A tryptophan on a loop marks one side of the binding site on this target, a bacterial PIN domain-containing protein. Hydrophobic helix residues lie beside it, and the site continues past an arginine and a lysine into a cluster of acidic side chains. The binder is a nanobody (VHH). Every structure here is a prediction, and every binding outcome is inferred from those models with no measurement behind it.

Target sequence: MRAIIDTNVFIAGLLWRGSPHVLLEHAHAGTLTVISSSTLIAELAGVLGRAKFAAILSMTSTSLERTTAEVRQLAEIIDPPPLEHPVCRDSTDDHVLALALSANADMVVSGDDDLLVLGSFANIPIVTPAEADQRLVR

Starting nanobody: QLQLVESGGGLVQAGGSMRLSCAASGSIAYHEFGWHRQAPGKQRELVAAIFLDLTYYDDSVKGRFTISRDNTKNTVYLQMNSLKVEDTAVYYCARRKSRNPDRYYWGQGTQVTVSS

Predicted starting complex, target first:
């Protein structure tokens, strides 16, 4: 199964236990292929680089660069062409859809209502982390 | 579209307590939320923020204010204790956009007035 995991869901999975973390356990086990892009990795690095999150990174004995490198090692990296036309209410969300289409993703996992409101894109379901866990076998 | 609606503001005496609420029209679970305030003639400033279980407080409110959330009600709260006259401001709920780190969705604000 091939999935795109939205940035804030990915961060939640890296730092805390819960439905997002279960997805990353599947990725490490090889039952889920995580799809990402240079754009999404840069976005993740930007979020983790905010000063107010520095304390949590120190507590986990990790760094921005180490976390980013682990994501690159875990994920299949694809840099898609842009969509032909805008789709999302926030056009910056369109990159997630472009990646899903280009990578032949089986699902997009997000907590963002701007994506979730679509329900699907090009027959690719857009689901919450809990719904994504339910779709995975075992 | 995301809607943020603040409530709970009003007039309170110094040393008193007040709880602000921010009702969101969508899920709050995986988003950074903050309370900002703007006193007359001053710039809007971040007071407190919450992302998942991580919280942040400005030094001026640390120990007096508590930010929290209820994901089942899609609501973010600011509990304000030991209020001071200098806490008088319009308080805004905000949600940060992850893809645009300097952009926010804003509520319309609620007035908090602390009298001596």
């Amino acid at each position: 199964m091939r999935a795109i995991i939205d940035t804030n869901v990915f961060i939640a999975g890296l730092l805390w236990r819960g439905s997002p973390h279960v997805l990353l356990e599947h990725a490490h086990a090889g039952t889920l292929t995580v799809i990402s892009s240079s754009t999404l990795i840069a976005e993740l690095a930007g979020v983790l680089g905010r000063a107010k999150f520095a304390a949590i990174l120190s507590m986990t004995s990790t760094s921005l660069e180490r976390t980013t490198a682990e994501v690159r090692q875990l994920a299949e990296i694809i840099d898609p062409p842009p969509l032909e036309h805008p789709v999302c209410r926030d056009s910056t969300d369109d990159h997630v859809l472009a990646l899903a289409l280009s990578a032949n993703a089986d699902m997009v996992v997000s907590g963002d209502d701007d994506l979730l409101v679509l329900g699907s894109f090009a027959n690719i379901p857009i689901v919450t982390p809990a719904e994504a866990d339910q779709r995975l076998v075992r | 579209q995301l809607q943020l609606v603040e409530s709970g503001g009003g007039l309170v005496q110094a040393g008193g307590s007040m709880r602000l609420s921010c009702a969101a029209s969508g899920s709050i679970a995986y988003h950074e939320f903050g309370w900002h305030r703007q006193a007359p003639g001053k710039q809007r400033e971040l007071v407190a923020a919450i992302f998942l279980d991580l919280t942040y407080y400005d030094d001026s409110v640390k120990g007096r204010f508590t930010i929290s959330r209820d994901n089942t009600k899609n609501t973010v709260y600011l509990q304000m204790n030991s209020l001071k006259v200098e806490d008088t401001a319009v308080y805004y709920c905000a949600r940060r956009k992850s893809r645009n780190p300097d952009r926010y969705y804003w509520g319309q604000g609620t007035q908090v007035t602390v009298s001596s």

In the starting model, the binder's CDR2 residues F51, L52 and L54 cover the hydrophobic patch around target W16 and F53. In CDR1, Y30 lies against target A12, P20 and P129, while CDR3 faces the acidic cluster. Each design makes substitutions in the parent, meaning the best nanobody so far.

## Design 1: E32W+D53V

With E32W+D53V, predicted binding is sharply reduced. In the parent, CDR1 residue E32 forms salt bridges with target R50 and K52, while CDR2 residue D53 only grazes target W16. The variant cannot be placed reliably on the target. Trading a complementary charge for a bulky indole is the likelier cause, although neither substitution is tested alone.

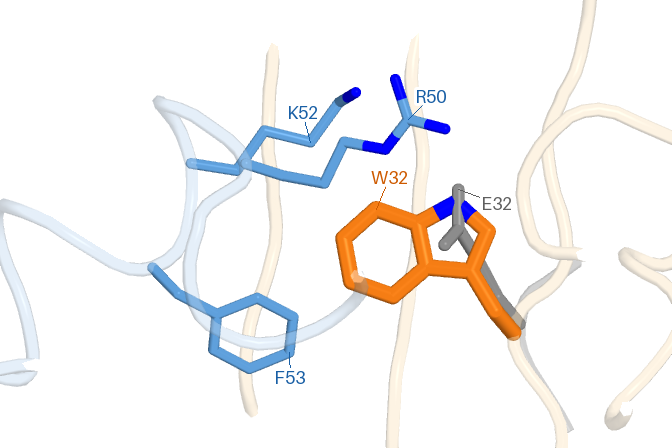
E32W is shown near target R50, K52 and F53, with the old side chain gray, the new one orange and target residues blue. Only one of the repeated predictions is pictured each time, with dashes for its possible hydrogen bonds; the text follows the consensus of the predictions, so the two can differ.

## Design 2: R99H+P101Y

R99H+P101Y comes out far behind in the prediction. Binder R99 reaches from CDR3 to form salt bridges with target D6, E43 and D93, whereas binder P101 hardly meets target R50. Histidine is shorter and mostly neutral, so it probably cannot satisfy the acidic cluster. No dependable complex emerges, and the tyrosine may share the blame.

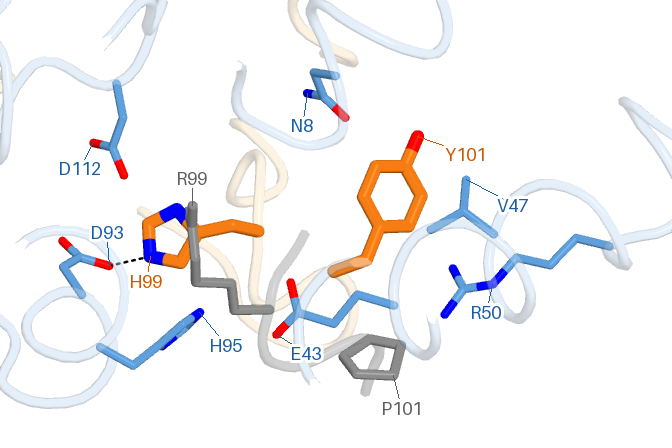
R99H+P101Y is shown with target residues including E43, R50 and D93.

## Design 3: F51S+R103P

The calculation strongly disfavors F51S+R103P. The parent's F51 rests against target N8, I11 and F53, and its R103, in CDR3, has no lasting contact. Serine would strip away hydrophobic surface and proline could distort CDR3. Either might explain why the model finds no convincing binding arrangement.

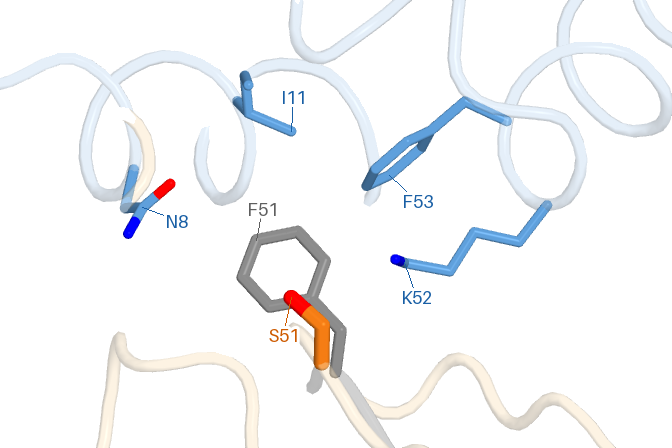
F51S is shown among target N8, I11, K52 and F53.

## Design 4: S98T

S98T improves the modelled interface. Serine at this CDR3 position only brushes target N8 and E43, but threonine packs against target T7 and E43 and hydrogen-bonds to N8. The added methyl group plausibly fills a small space and helps orient the hydroxyl. This design becomes the parent.

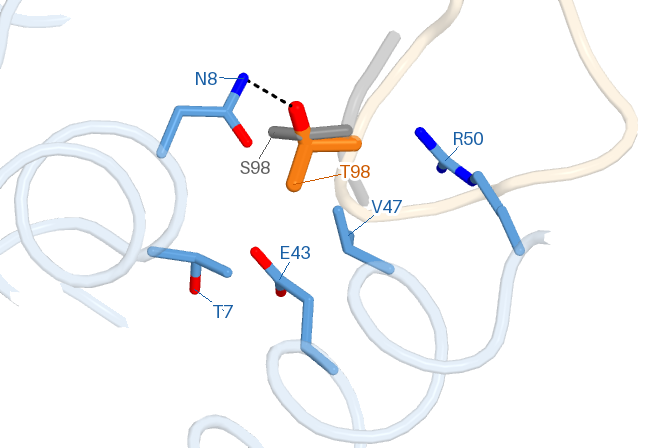
S98T is shown with target T7, N8, E43, V47 and R50.

## Design 5: S27D+Y30H

S27D+Y30H underperforms the parent in silico. Both CDR1 positions keep their backbone hydrogen bonds, 27 to target D113 and 30 to target N8. Histidine still touches target V9 and P129 but loses the tyrosine's contacts with A12 and P20. The cost could come from the smaller ring, from placing an aspartate near target D113, or from both.

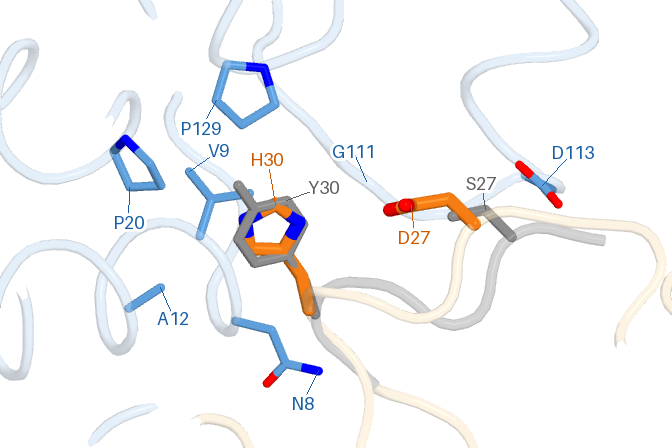
S27D+Y30H is shown with target residues including N8, A12, P20 and D113.

## Design 6: S27Y

Predicted binding is essentially unchanged by S27Y. The tyrosine keeps the backbone hydrogen bond to target D113 and adds packing against target G111, L116 and T128. Elsewhere, binder D53 settles against target W16, while binder F51 loses touch with target I11 and W16. The gains and losses may cancel, and the parent is retained.

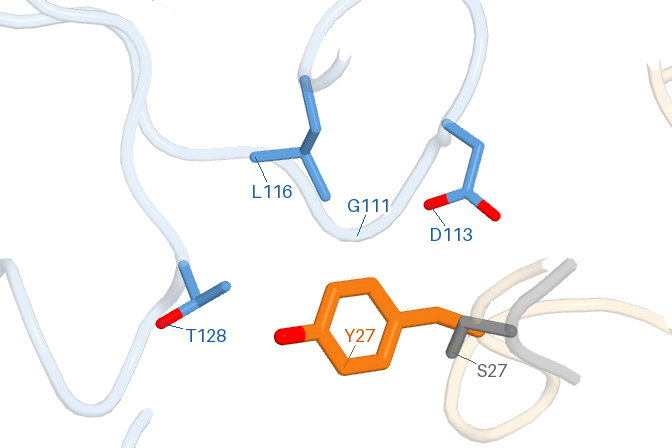
S27Y is shown beside target G111, D113, L116 and T128.

## Design 7: F51M+L52I

F51M+L52I comes out level with the parent in the prediction. Methionine holds target N8 and F53 but gives up I11 and W16, while isoleucine covers target A12 and W16 as leucine does. These CDR2 positions appear to tolerate other sizeable hydrophobic side chains. Neither substitution is carried forward.

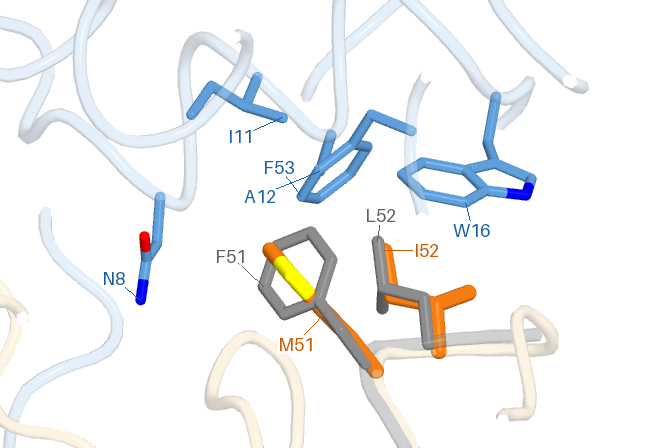
F51M+L52I is shown against target N8, I11, A12, W16 and F53.

## Design 8: L54D+T98E

The modelled interface deteriorates with L54D+T98E. Aspartate at binder position 54 keeps contact with target K52 but loses W16 and F53. Glutamate at 98 merely skims target N8 and E43, without threonine's packing or hydrogen bond. Both carboxylates seem poorly placed, one beside aromatic rings and the other beside an acid, but their effects cannot be separated.

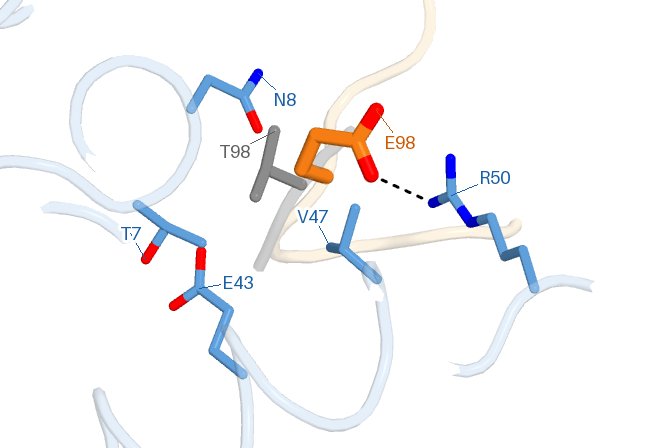
T98E is shown near target T7, N8, E43, V47 and R50.

## Design 9: L54A+Y56D

L54A+Y56D comes out far ahead in the prediction and becomes the parent. Alanine still touches target W16, K52 and F53, and aspartate lies against target K52 as tyrosine does. Binder S27 loses its backbone hydrogen bond to target D113, so the contacts alone do not explain the gain. Smaller side chains may let CDR2 sit more comfortably, and D56 may complement the lysine's charge even without a salt bridge.

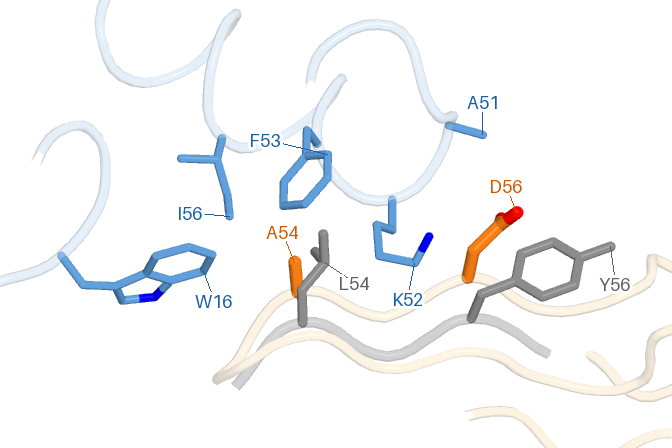
L54A+Y56D is shown with target W16, A51, K52, F53 and I56.

## Design 10: E32L+L52D

E32L+L52D is heavily disfavored by the calculation. Leucine at binder position 32 touches target F53 but forfeits the salt bridges to R50 and K52. Aspartate at 52 stays against target W16 and loses A12. A new salt bridge from binder D56 to target K52 does not compensate. Removing a paired charge and pressing another against a hydrophobic patch are both plausible penalties.

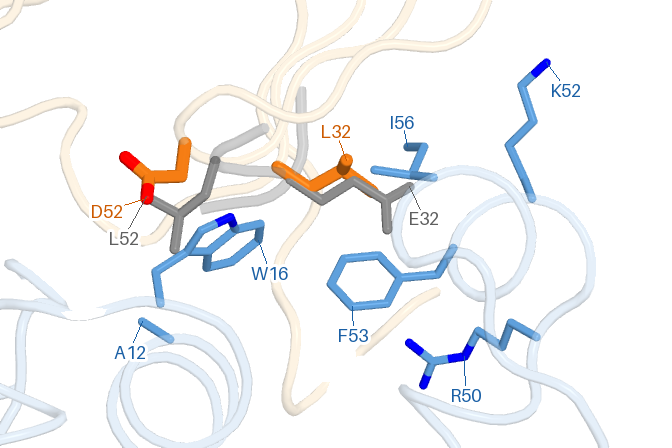
E32L+L52D is shown with target residues including A12, W16, R50 and K52.

## Design 11: I50F+F51I

I50F+F51I performs about as well as the parent in silico and is not kept. Binder position 50 goes from grazing target K52 to having no stable contact. At 51, isoleucine retains target F53 but exchanges N8, I11 and W16 for K52 and I56. Binder E32 loses its salt bridge to target R50 as binder D56 gains one to target K52, suggesting a rearrangement with little net effect.

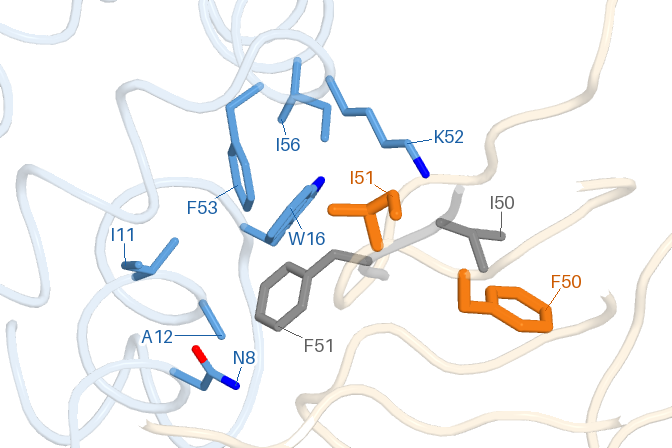
I50F+F51I is shown with target residues including N8, W16, K52, F53 and I56.

## Design 12: D53E+T55I

After D53E+T55I, predicted binding is about the same, and the parent stays. Either acid at binder position 53 rests on target W16, and either side chain at 55 scarcely reaches target K52. Both CDR2 positions seem peripheral enough to absorb these changes.

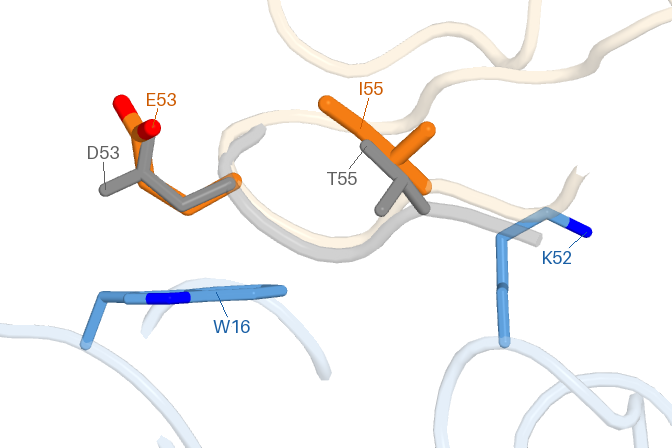
D53E+T55I is shown beside target W16 and K52.

## Design 13: A54L+P101G

A54L+P101G falls behind the parent in the prediction. The restored leucine keeps alanine's contacts and adds target I56, while glycine, like proline, makes only glancing contact with target R50. Binder E32 loses its packing against target K52. Taken with design 9, this suggests a preference for a small residue at 54, although a more flexible CDR3 could also be responsible.

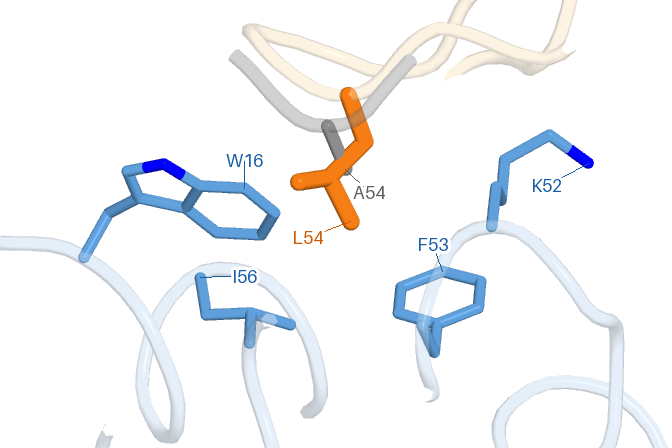
A54L is shown among target W16, K52, F53 and I56.

## Design 14: R95N

R95N reduces predicted binding. This arginine at the base of CDR3 only just reaches target D112, and asparagine makes no persistent contact. Binder K97 gains salt bridges to target D93 and D112, yet binder H31 and R99 lose packing against target D112 and D93, respectively. The arginine may support the loop's shape or supply useful positive charge near the acidic surface.

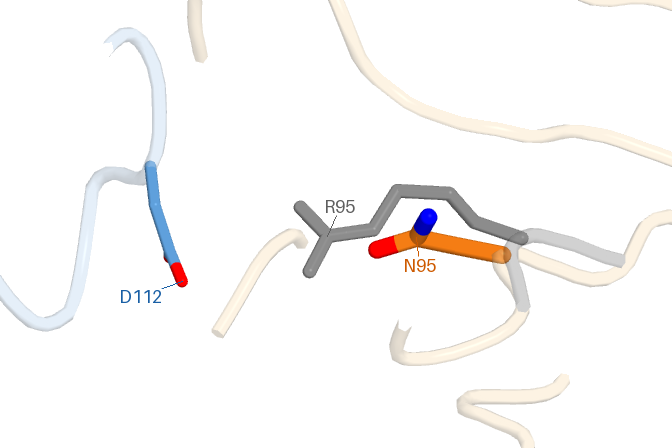
R95N is shown near target D112.

## Design 15: A29R+K97Y

A29R+K97Y outperforms the parent in silico and is kept. Position 29, in CDR1, has no steady partner before or after. Binder K97, salt-bridged to target D90 in the starting model, only grazes it in this parent, as does the tyrosine. Binder S27 regains its backbone hydrogen bond to target D113. The benefit may be indirect, since the substituted residues' own contacts do not account for it.

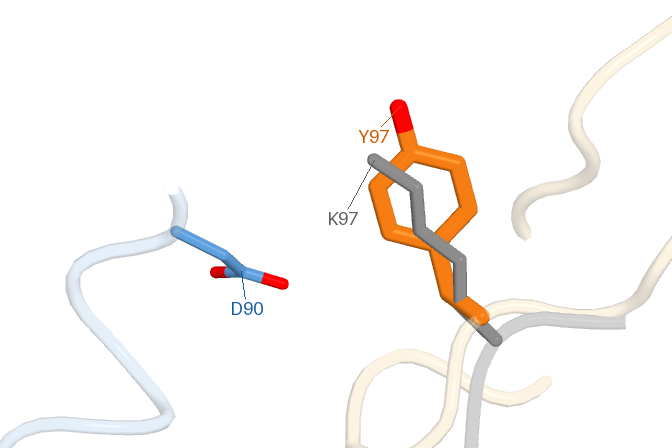
K97Y is shown near target D90.

## What the predictions favor

The best design overall is design 15, which carries A29R+L54A+Y56D+K97Y+S98T. Its interface is modelled with confidence, and its predicted binding is far better than that of the start.

Final nanobody: QLQLVESGGGLVQAGGSMRLSCAASGSIRYHEFGWHRQAPGKQRELVAAIFLDATDYDDSVKGRFTISRDNTKNTVYLQMNSLKVEDTAVYYCARRYTRNPDRYYWGQGTQVTVSS

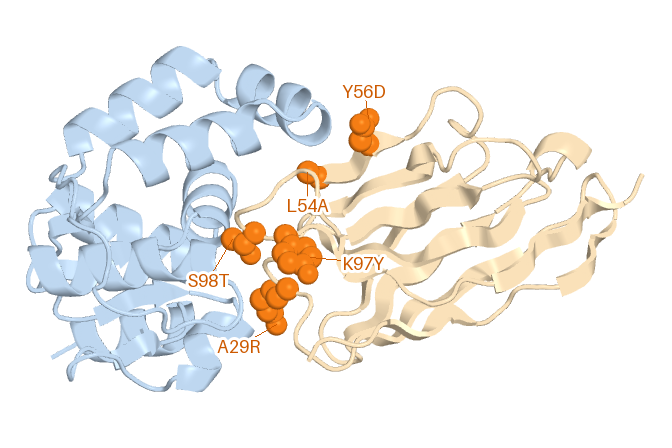
The final complex is shown with the target pale blue, the binder pale orange and side chains that differ from the start as orange spheres.

The predictions favor a binder that matches each part of this site. The charged areas call for arginine at binder position 99, facing target D6, E43 and D93, and glutamate at 32, facing target R50 and K52. The patch around target W16 and F53 suits sizeable hydrophobic residues at binder positions 51 and 52, with some freedom of shape, alongside alanine at 54 paired with aspartate at 56. Binder Y30 extends the packing toward target P20. Threonine at 98 and arginine at 95 have the cleanest support, because each is tested alone, whereas binder R29 and Y97 are favored only as a pair.

The calculation disfavors designs that remove the charge at binder position 32 or 99, put serine at 51 or histidine at 30, or place acids at 27, 52, 54 or 98, although each of these warnings rests on paired substitutions. Extra contact alone, as with tyrosine at 27, does not ensure better predicted binding.